Client: My target is a DUF503 domain-containing protein from Syntrophomonadaceae: MYVVYGKITLFLPYCSSLKEKRKIVLSIVDRVRKRFNVSIAEVDDHELWQRCSLGFAAVTAKHAEIESIIEAVYSSMDRHINQLQILSFHYDITRPSDK

The starting nanobody is: QVQLVETGGGLVQAGGSLRLSCAASGNSSPFNRMGWYRQAPGKQRELVAAINKYGSAGYADSVQGRFTISRDNAKNAVYLQMNSLTPEDTAVYFCNAFRVRYGGSNNDQNYWGQGTQVTVSS

Backbone model:
Amino acid sequence: MYVVYGKITLFLPYCSSLKEKRKIVLSIVDRVRKRFNVSIAEVDDHELWQRCSLGFAAVTAKHAEIESIIEAVYSSMDRHINQLQILSFHYDITRPSDK
Amino acid sequence: QVQLVETGGGLVQAGGSLRLSCAASGNSSPFNRMGWYRQAPGKQRELVAAINKYGSAGYADSVQGRFTISRDNAKNAVYLQMNSLTPEDTAVYFCNAFRVRYGGSNNDQNYWGQGTQVTVSS
């Protein structure tokens, strides 16, 4: 069993309200959740119009699926390619029990 | 080490065209996203265009229909065709590239070129 987890930091240069930010964030979050069993949420910068910090985690039995999960999370932001800049996107992998 | 090298900037008359090129030096995998930003004197840097590794592109409203971004993944290169240029397009244009990282530090994800001057005379 593998746990993949990460954090993404976004800059939204044209966003002028929390309502506008929320629309972009929900579009990303909803698209990720439809493709894979991924927990994803805004984890910081809630009061900022032009910043968004997303945390995500997923469980998989197959190491080979990890790249597909990361690609799904990343590609959800491509729908907004002209509205955001990705400042950071790091992920890591852990094995909770290894005998 | 990854370095981004821009070429193709210069002086052009209004209504003219320029083509910017940017290539990554060194051996690296294709970037998740490449793009062009610009900064005019006294203004904030702004997105011009970005393109993912599958060729899907997005543009700032001010350049939509006039500029075209493309990329060559085998060369780790990105291009910006700029048509119907106006004096308001005068700026330093920066190449940008981004990749997702397993673990590690933020310093190895987001790369910027030195910039190339584009000047559009009236």

How does it sit?

Consultant: The structures and outcomes here are all computed predictions, untested by experiment. Numbering is sequential along each chain, not by an antibody scheme.

The binder's CDR3 runs along a target strand, pairing backbones with Phe89 and Tyr91. Its Phe98 and Val100 lie between that strand and the target's helical Tyr74. CDR2 makes polar contacts with target Glu71 and Asp78, while CDR1's Arg33 hydrogen-bonds to the backbone of target Ile81 and Leu84.

Client: Is the I51Q/F98Y variant going to bind the target worse?

Consultant: Yes, far worse, by prediction. Binder Phe98 originally nestles against target Tyr74, Ile86, Ser88 and Phe89, while Ile51 only grazes the target. This candidate has no reliable modelled placement, so contacts cannot explain the drop. The starting design remains our baseline.

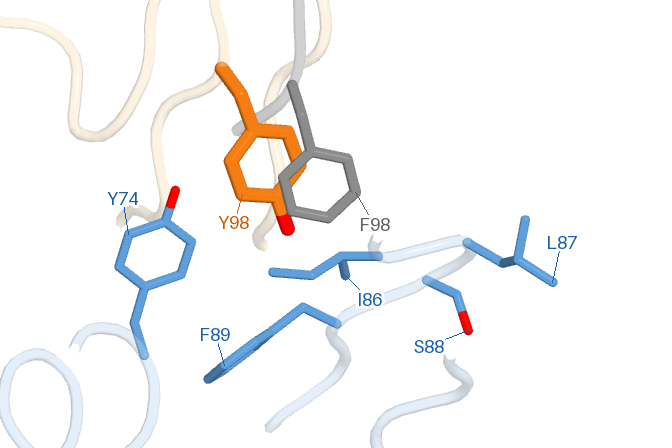
F98Y near target Tyr74, Ile86 and Phe89, with the old side chain gray, the new one orange and target residues blue. Dashes in these pictures mark polar contacts in a single prediction; the description keeps to bonds found in a majority of the models.

Client: Say whether F98V/G104K/N106K raises binding.

Consultant: It doesn't; it lowers predicted binding. The smaller Val98 reaches only target Ile86, and binder positions 106 and 109 lose their hydrogen bonds to target His90. Neither lysine adds a firm contact. Both the thinner packing and the lost bonds may contribute.

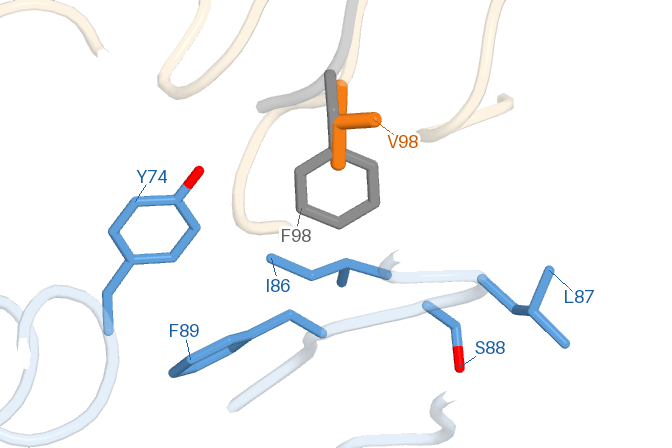
F98V beside target Tyr74, Ile86 and Phe89.

Client: Can I order Y102R without worrying about losing binding?

Consultant: Yes, binding is predicted to improve. Arginine keeps tyrosine's packing against target Tyr91, Asp92 and Ile93, and turns the hydrogen bond with Asp92 into a salt bridge. That charge pairing probably explains the gain, despite binder Asn32 losing its backbone bond to target Tyr74. This becomes the baseline.

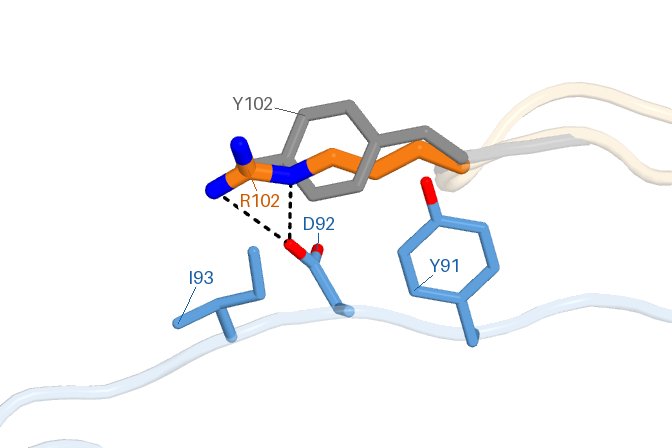
Y102R beside target Tyr91, Asp92 and Ile93.

Client: Summarise the binding consequence of the S105N/N106S variant for the target.

Consultant: Essentially unaltered binding is predicted. Binder position 105 loses a glancing contact with target His90, and position 106 gives up its hydrogen bond to it. That bond appears dispensable. The baseline stays.

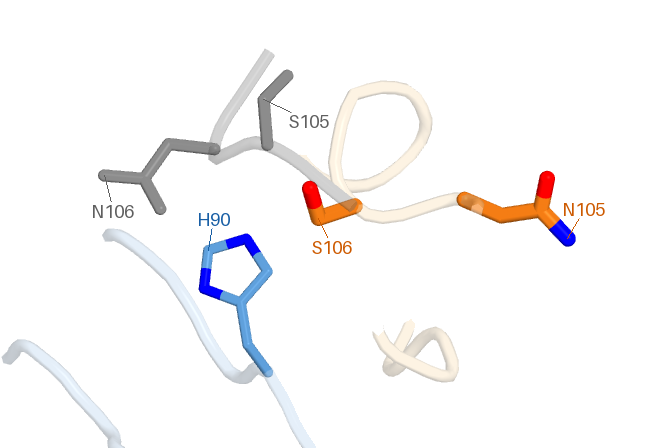
S105N/N106S near target His90, with the old binder laid onto the new pose.

Client: Would G58R/F98Y/S105Y make the binder better?

Consultant: Probably not; it looks far worse in the prediction. Arg58 settles against target Ile81, Tyr98 adds a hydrogen bond to the backbone of target Phe89, and Tyr105 finds no lasting partner. Meanwhile, binder Arg33 loses its bonds to the target backbone, and Asn52 its bond to target Asp78. The new contacts may come at the expense of the surrounding fit.

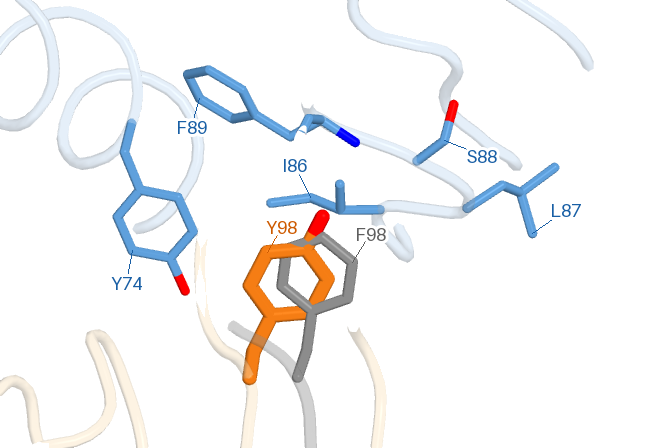
F98Y among target Tyr74, Ile86, Ser88 and Phe89.

Client: Is the V100I/R101V/Q109N variant going to bind the target worse?

Consultant: No, it is predicted to bind better. Ile100, a carbon larger than valine, keeps the aromatic contacts and also reaches target Ile70. Val101 preserves the backbone pairing and adds packing against target His90. The shorter Asn109 stops packing there but retains its hydrogen bonds.

Fuller hydrophobic packing and valine's preference for strands could both help, though no edit is isolated. All three enter the baseline.

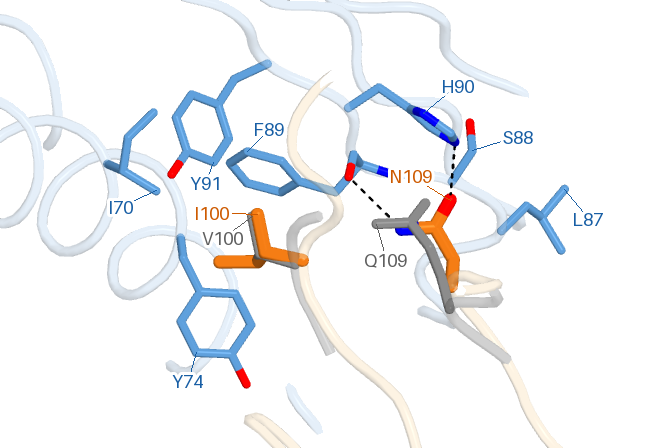
V100I and Q109N with target Ile70, Tyr74, Phe89 and His90.

Client: Say whether N32H raises binding.

Consultant: It doesn't; predicted binding is flat. Histidine keeps asparagine's contacts with target Tyr74 and adds a hydrogen bond to target Glu71, which also gains a salt bridge with binder Lys53. These polar contacts may only repay the cost of displacing water. The baseline keeps Asn32.

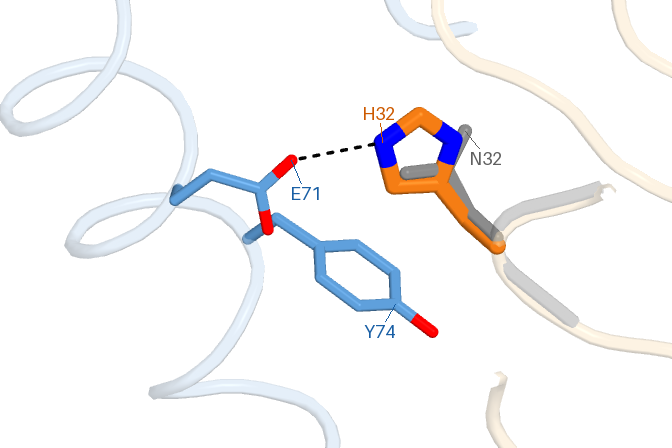
N32H beside target Glu71 and Tyr74.

Client: Can I order S56T/G103I without worrying about losing binding?

Consultant: Yes, the prediction is that binding should improve. Binder Gly103 offers only backbone pairing with target Tyr91; isoleucine keeps that and lays a side chain across target His90, Tyr91 and Asp92. Position 56 merely brushes target Ile81 either way, so the added packing is a plausible explanation, though the edits are not separated. Both join the baseline.

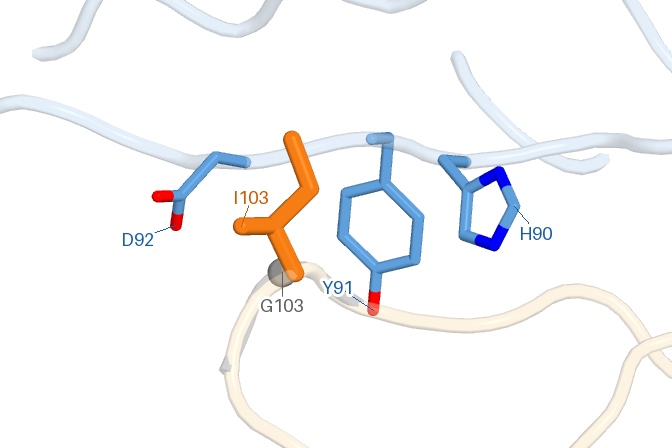
G103I beside target His90, Tyr91 and Asp92.

Client: Summarise what T56S/F98Y means for binding.

Consultant: Greatly reduced binding is predicted. Tyr98 hydrogen-bonds to the backbone of target Phe89 but stops packing against that residue, and binder Arg33 and Asn52 lose contacts too. Since T56S only restores the starting serine at a marginal position, suspicion falls on the tyrosine, whose hydroxyl may fit poorly in this hydrophobic patch.

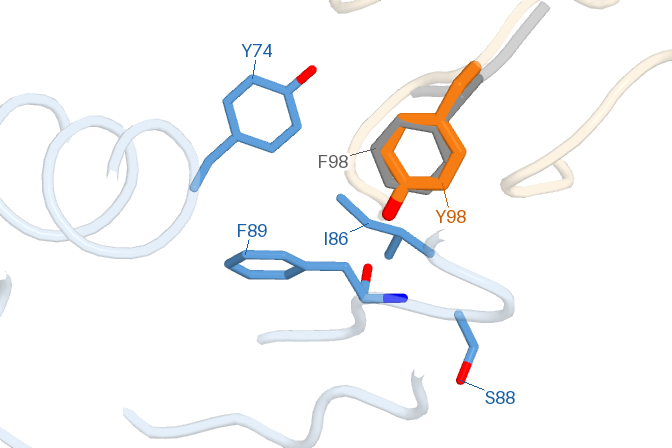
F98Y with target Tyr74, Ile86, Ser88 and Phe89.

Client: Would N52K/Y54L/N110T make the binder better?

Consultant: Probably not; modelled binding looks far worse. Lys52 forms a salt bridge with target Asp78, but binder Arg33 loses the one it makes there in the baseline, suggesting competition. Leu54 cannot replace tyrosine's hydrogen bond to target Glu71. Thr110 keeps asparagine's bond to the backbone of target Leu87, but not Ile86.

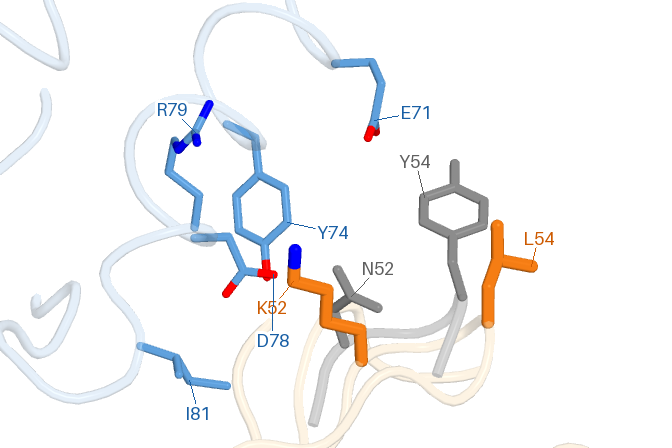
N52K and Y54L near target Glu71, Tyr74 and Asp78.

Client: Is the N52Y/Y59F/I100Y variant going to bind the target worse?

Consultant: Yes, it is expected to be far worse. Tyr100 adds hydrogen bonds to target Glu67 and Glu71. However, Tyr52 leans on target Tyr74 instead of bonding to Asp78, which also loses its salt bridge with binder Arg33. Phe59 lacks the earlier backbone bond to target Asn82. These polar losses may outweigh the additions.

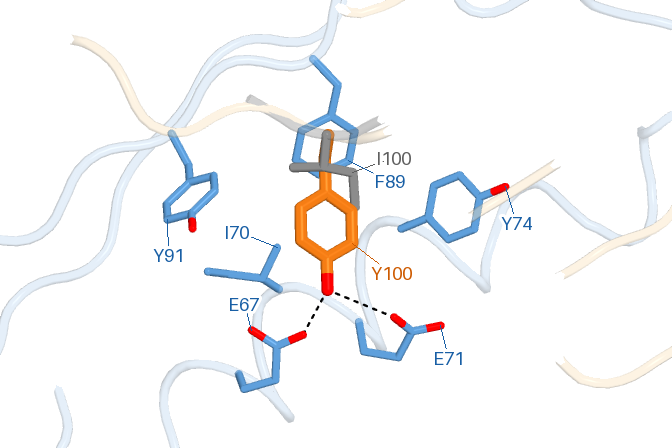
I100Y among target Glu67, Ile70, Glu71 and Tyr74.

Client: Say whether N32W/A57W raises binding.

Consultant: It doesn't; computed binding is about level. Trp32 retains the contacts with target Tyr74 and adds packing against Glu71, while Trp57, like alanine, only skims target Ile81. Binder Arg33 rearranges, losing its salt bridge. The extra bulk seems to bring no net benefit, and the baseline stands.

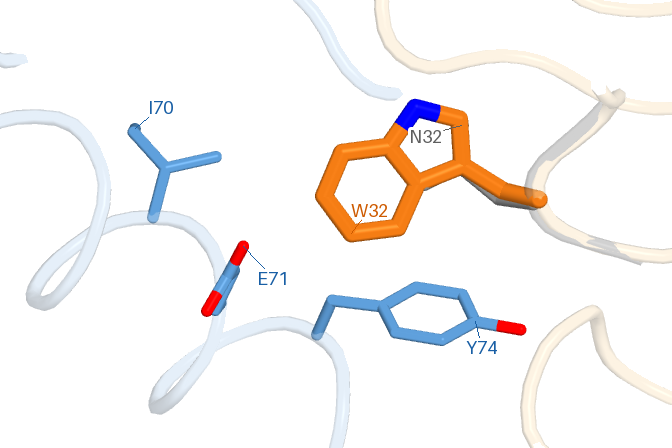
N32W near target Ile70, Glu71 and Tyr74.

Client: Can I order I100Y alone without worrying about losing binding?

Consultant: Yes, predicted binding holds steady. Tyrosine covers the same hydrophobic target residues as isoleucine and adds a hydrogen bond to target Glu71. The site evidently has room for a ring, which points to N52Y, Y59F or the combination as the trouble in the earlier triple. Ile100 stays in the baseline.

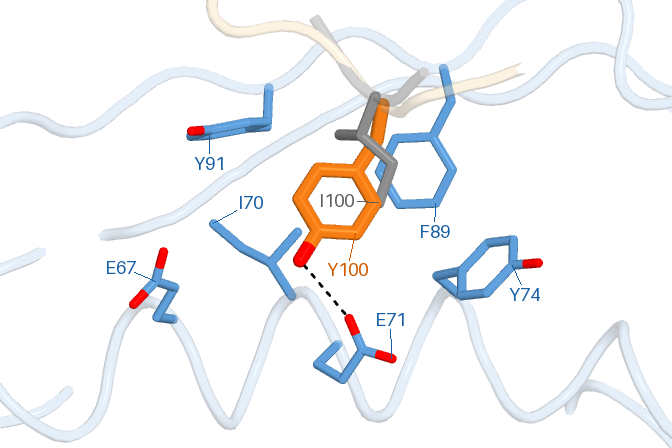
I100Y with target Ile70, Glu71, Tyr74, Phe89 and Tyr91.

Client: Summarise the binding consequence of R33L/V101S/N109W.

Consultant: Sharply reduced binding, by prediction. Leu33 still touches target Ile81 but cannot make arginine's polar bonds. Ser101 keeps the backbone pairing without valine's packing against target His90, and Trp109 rests against that histidine instead of hydrogen-bonding to it. With losses in both loops, no single edit can be blamed.

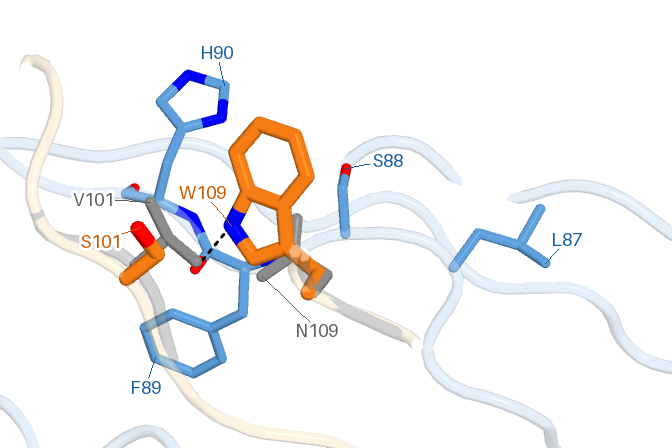
V101S and N109W near target Ser88, Phe89 and His90.

Client: Would N32T/N52K/Y59L make the binder better?

Consultant: Probably not; the prediction looks worse. Thr32 loses the backbone bond to target Tyr74, while Leu59 keeps the one to target Asn82. Lys52 again pairs with target Asp78, but binder Arg33 lets go of target Leu84, and binder Tyr37 of target Gln85. The longer lysine may unsettle its neighbours, although the other edits could contribute.

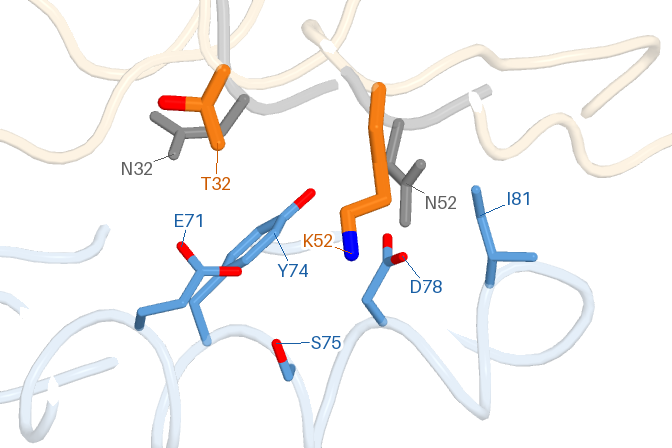
N32T and N52K near target Tyr74, Asp78 and Ile81.

Client: Is the A50W variant going to bind the target worse?

Consultant: Yes, predicted binding is worse. Tryptophan contacts target Ile81 just as alanine does, gaining no new partner. Binder Arg33 loses its bonds to target Asp78 and Leu84, and Asn32 its backbone bond to target Tyr74. The large ring probably crowds this part of the interface.

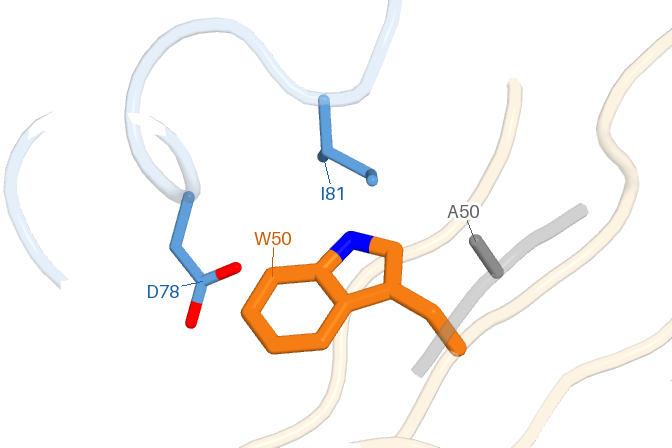
A50W beside target Asp78 and Ile81.

Client: Say whether Y59R/F98Y raises binding.

Consultant: It doesn't; it lowers predicted binding a great deal. Arg59 loses the backbone bond to target Asn82. Tyr98 keeps phenylalanine's packing partners and bonds to the backbone of target Phe89, but binder Asn109 no longer packs against that residue. Again, accommodating the hydroxyl may cost more than its bond returns.

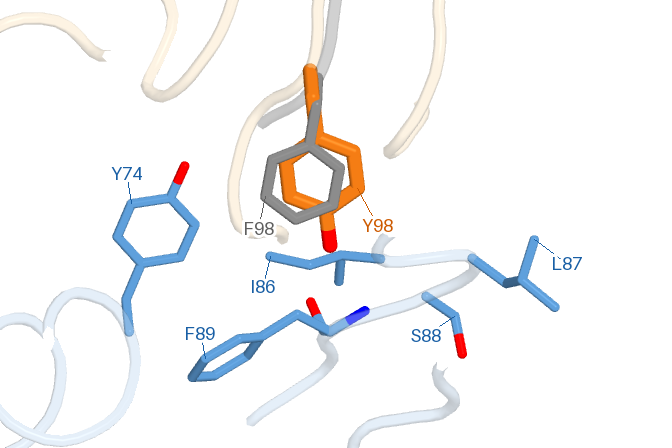
F98Y alongside target Tyr74, Ile86 and Phe89.

Client: Can I order R33H without worrying about losing binding?

Consultant: Yes, binding is expected to hold steady. Histidine gives up arginine's contacts with target Asp78, Leu84 and Ile86, but stays against Ile81 and gains a hydrogen bond to target Tyr74. That bond may compensate. Arginine's salt bridge therefore seems replaceable, and its loss alone is unlikely to explain the earlier drops. The baseline is unchanged.

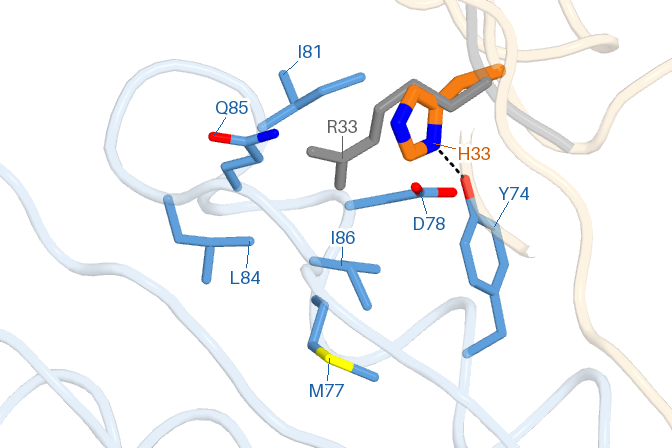
R33H among target Tyr74, Asp78, Ile81 and Leu84.

Client: Which design comes out best overall?

Consultant: The baseline carrying S56T/V100I/R101V/Y102R/G103I/Q109N, which has a confidently modelled interface and is predicted to bind far better than the start: QVQLVETGGGLVQAGGSLRLSCAASGNSSPFNRMGWYRQAPGKQRELVAAINKYGTAGYADSVQGRFTISRDNAKNAVYLQMNSLTPEDTAVYFCNAFRIVRIGSNNDNNYWGQGTQVTVSS

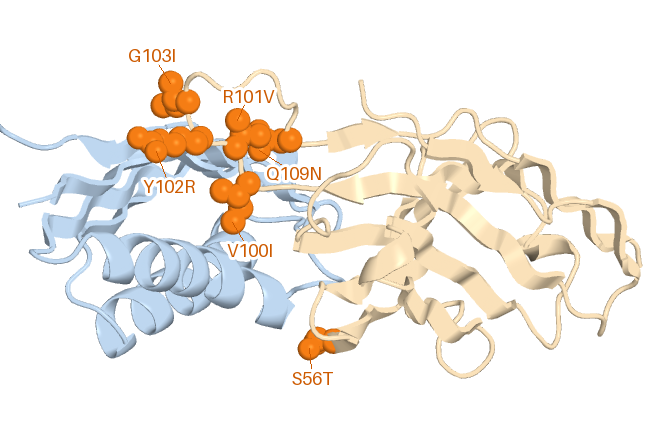
The whole final complex, with the target pale blue, the binder pale orange and side chains that differ from the start as orange spheres.

Client: So what does this target want from a binder?

Consultant: The predictions favor a CDR3 that pairs its backbone with target Phe89 and Tyr91 and covers the neighbouring surface with hydrophobic side chains. On the binder, that means phenylalanine at 98, isoleucine at 100 (tyrosine is tolerated), and branched Val101 and Ile103 around target His90. Arginine at 102, facing target Asp92, is the one gain traced to a single edit. Binder Asn109 and Asn110 add hydrogen bonds along the strand.

Toward the target helix, they favor keeping the binder's small Ala50, its hydrogen-bonding Asn52 and Tyr54, and a residue at 33 that can both pack and hydrogen-bond, such as arginine or histidine.

They argue against bulk at 50 and, from combined edits only, against tyrosine or valine at 98 and lysine or tyrosine at 52. Extra contacts at 32 bring no predicted gain, so judge any new bond by what happens to the contacts around it.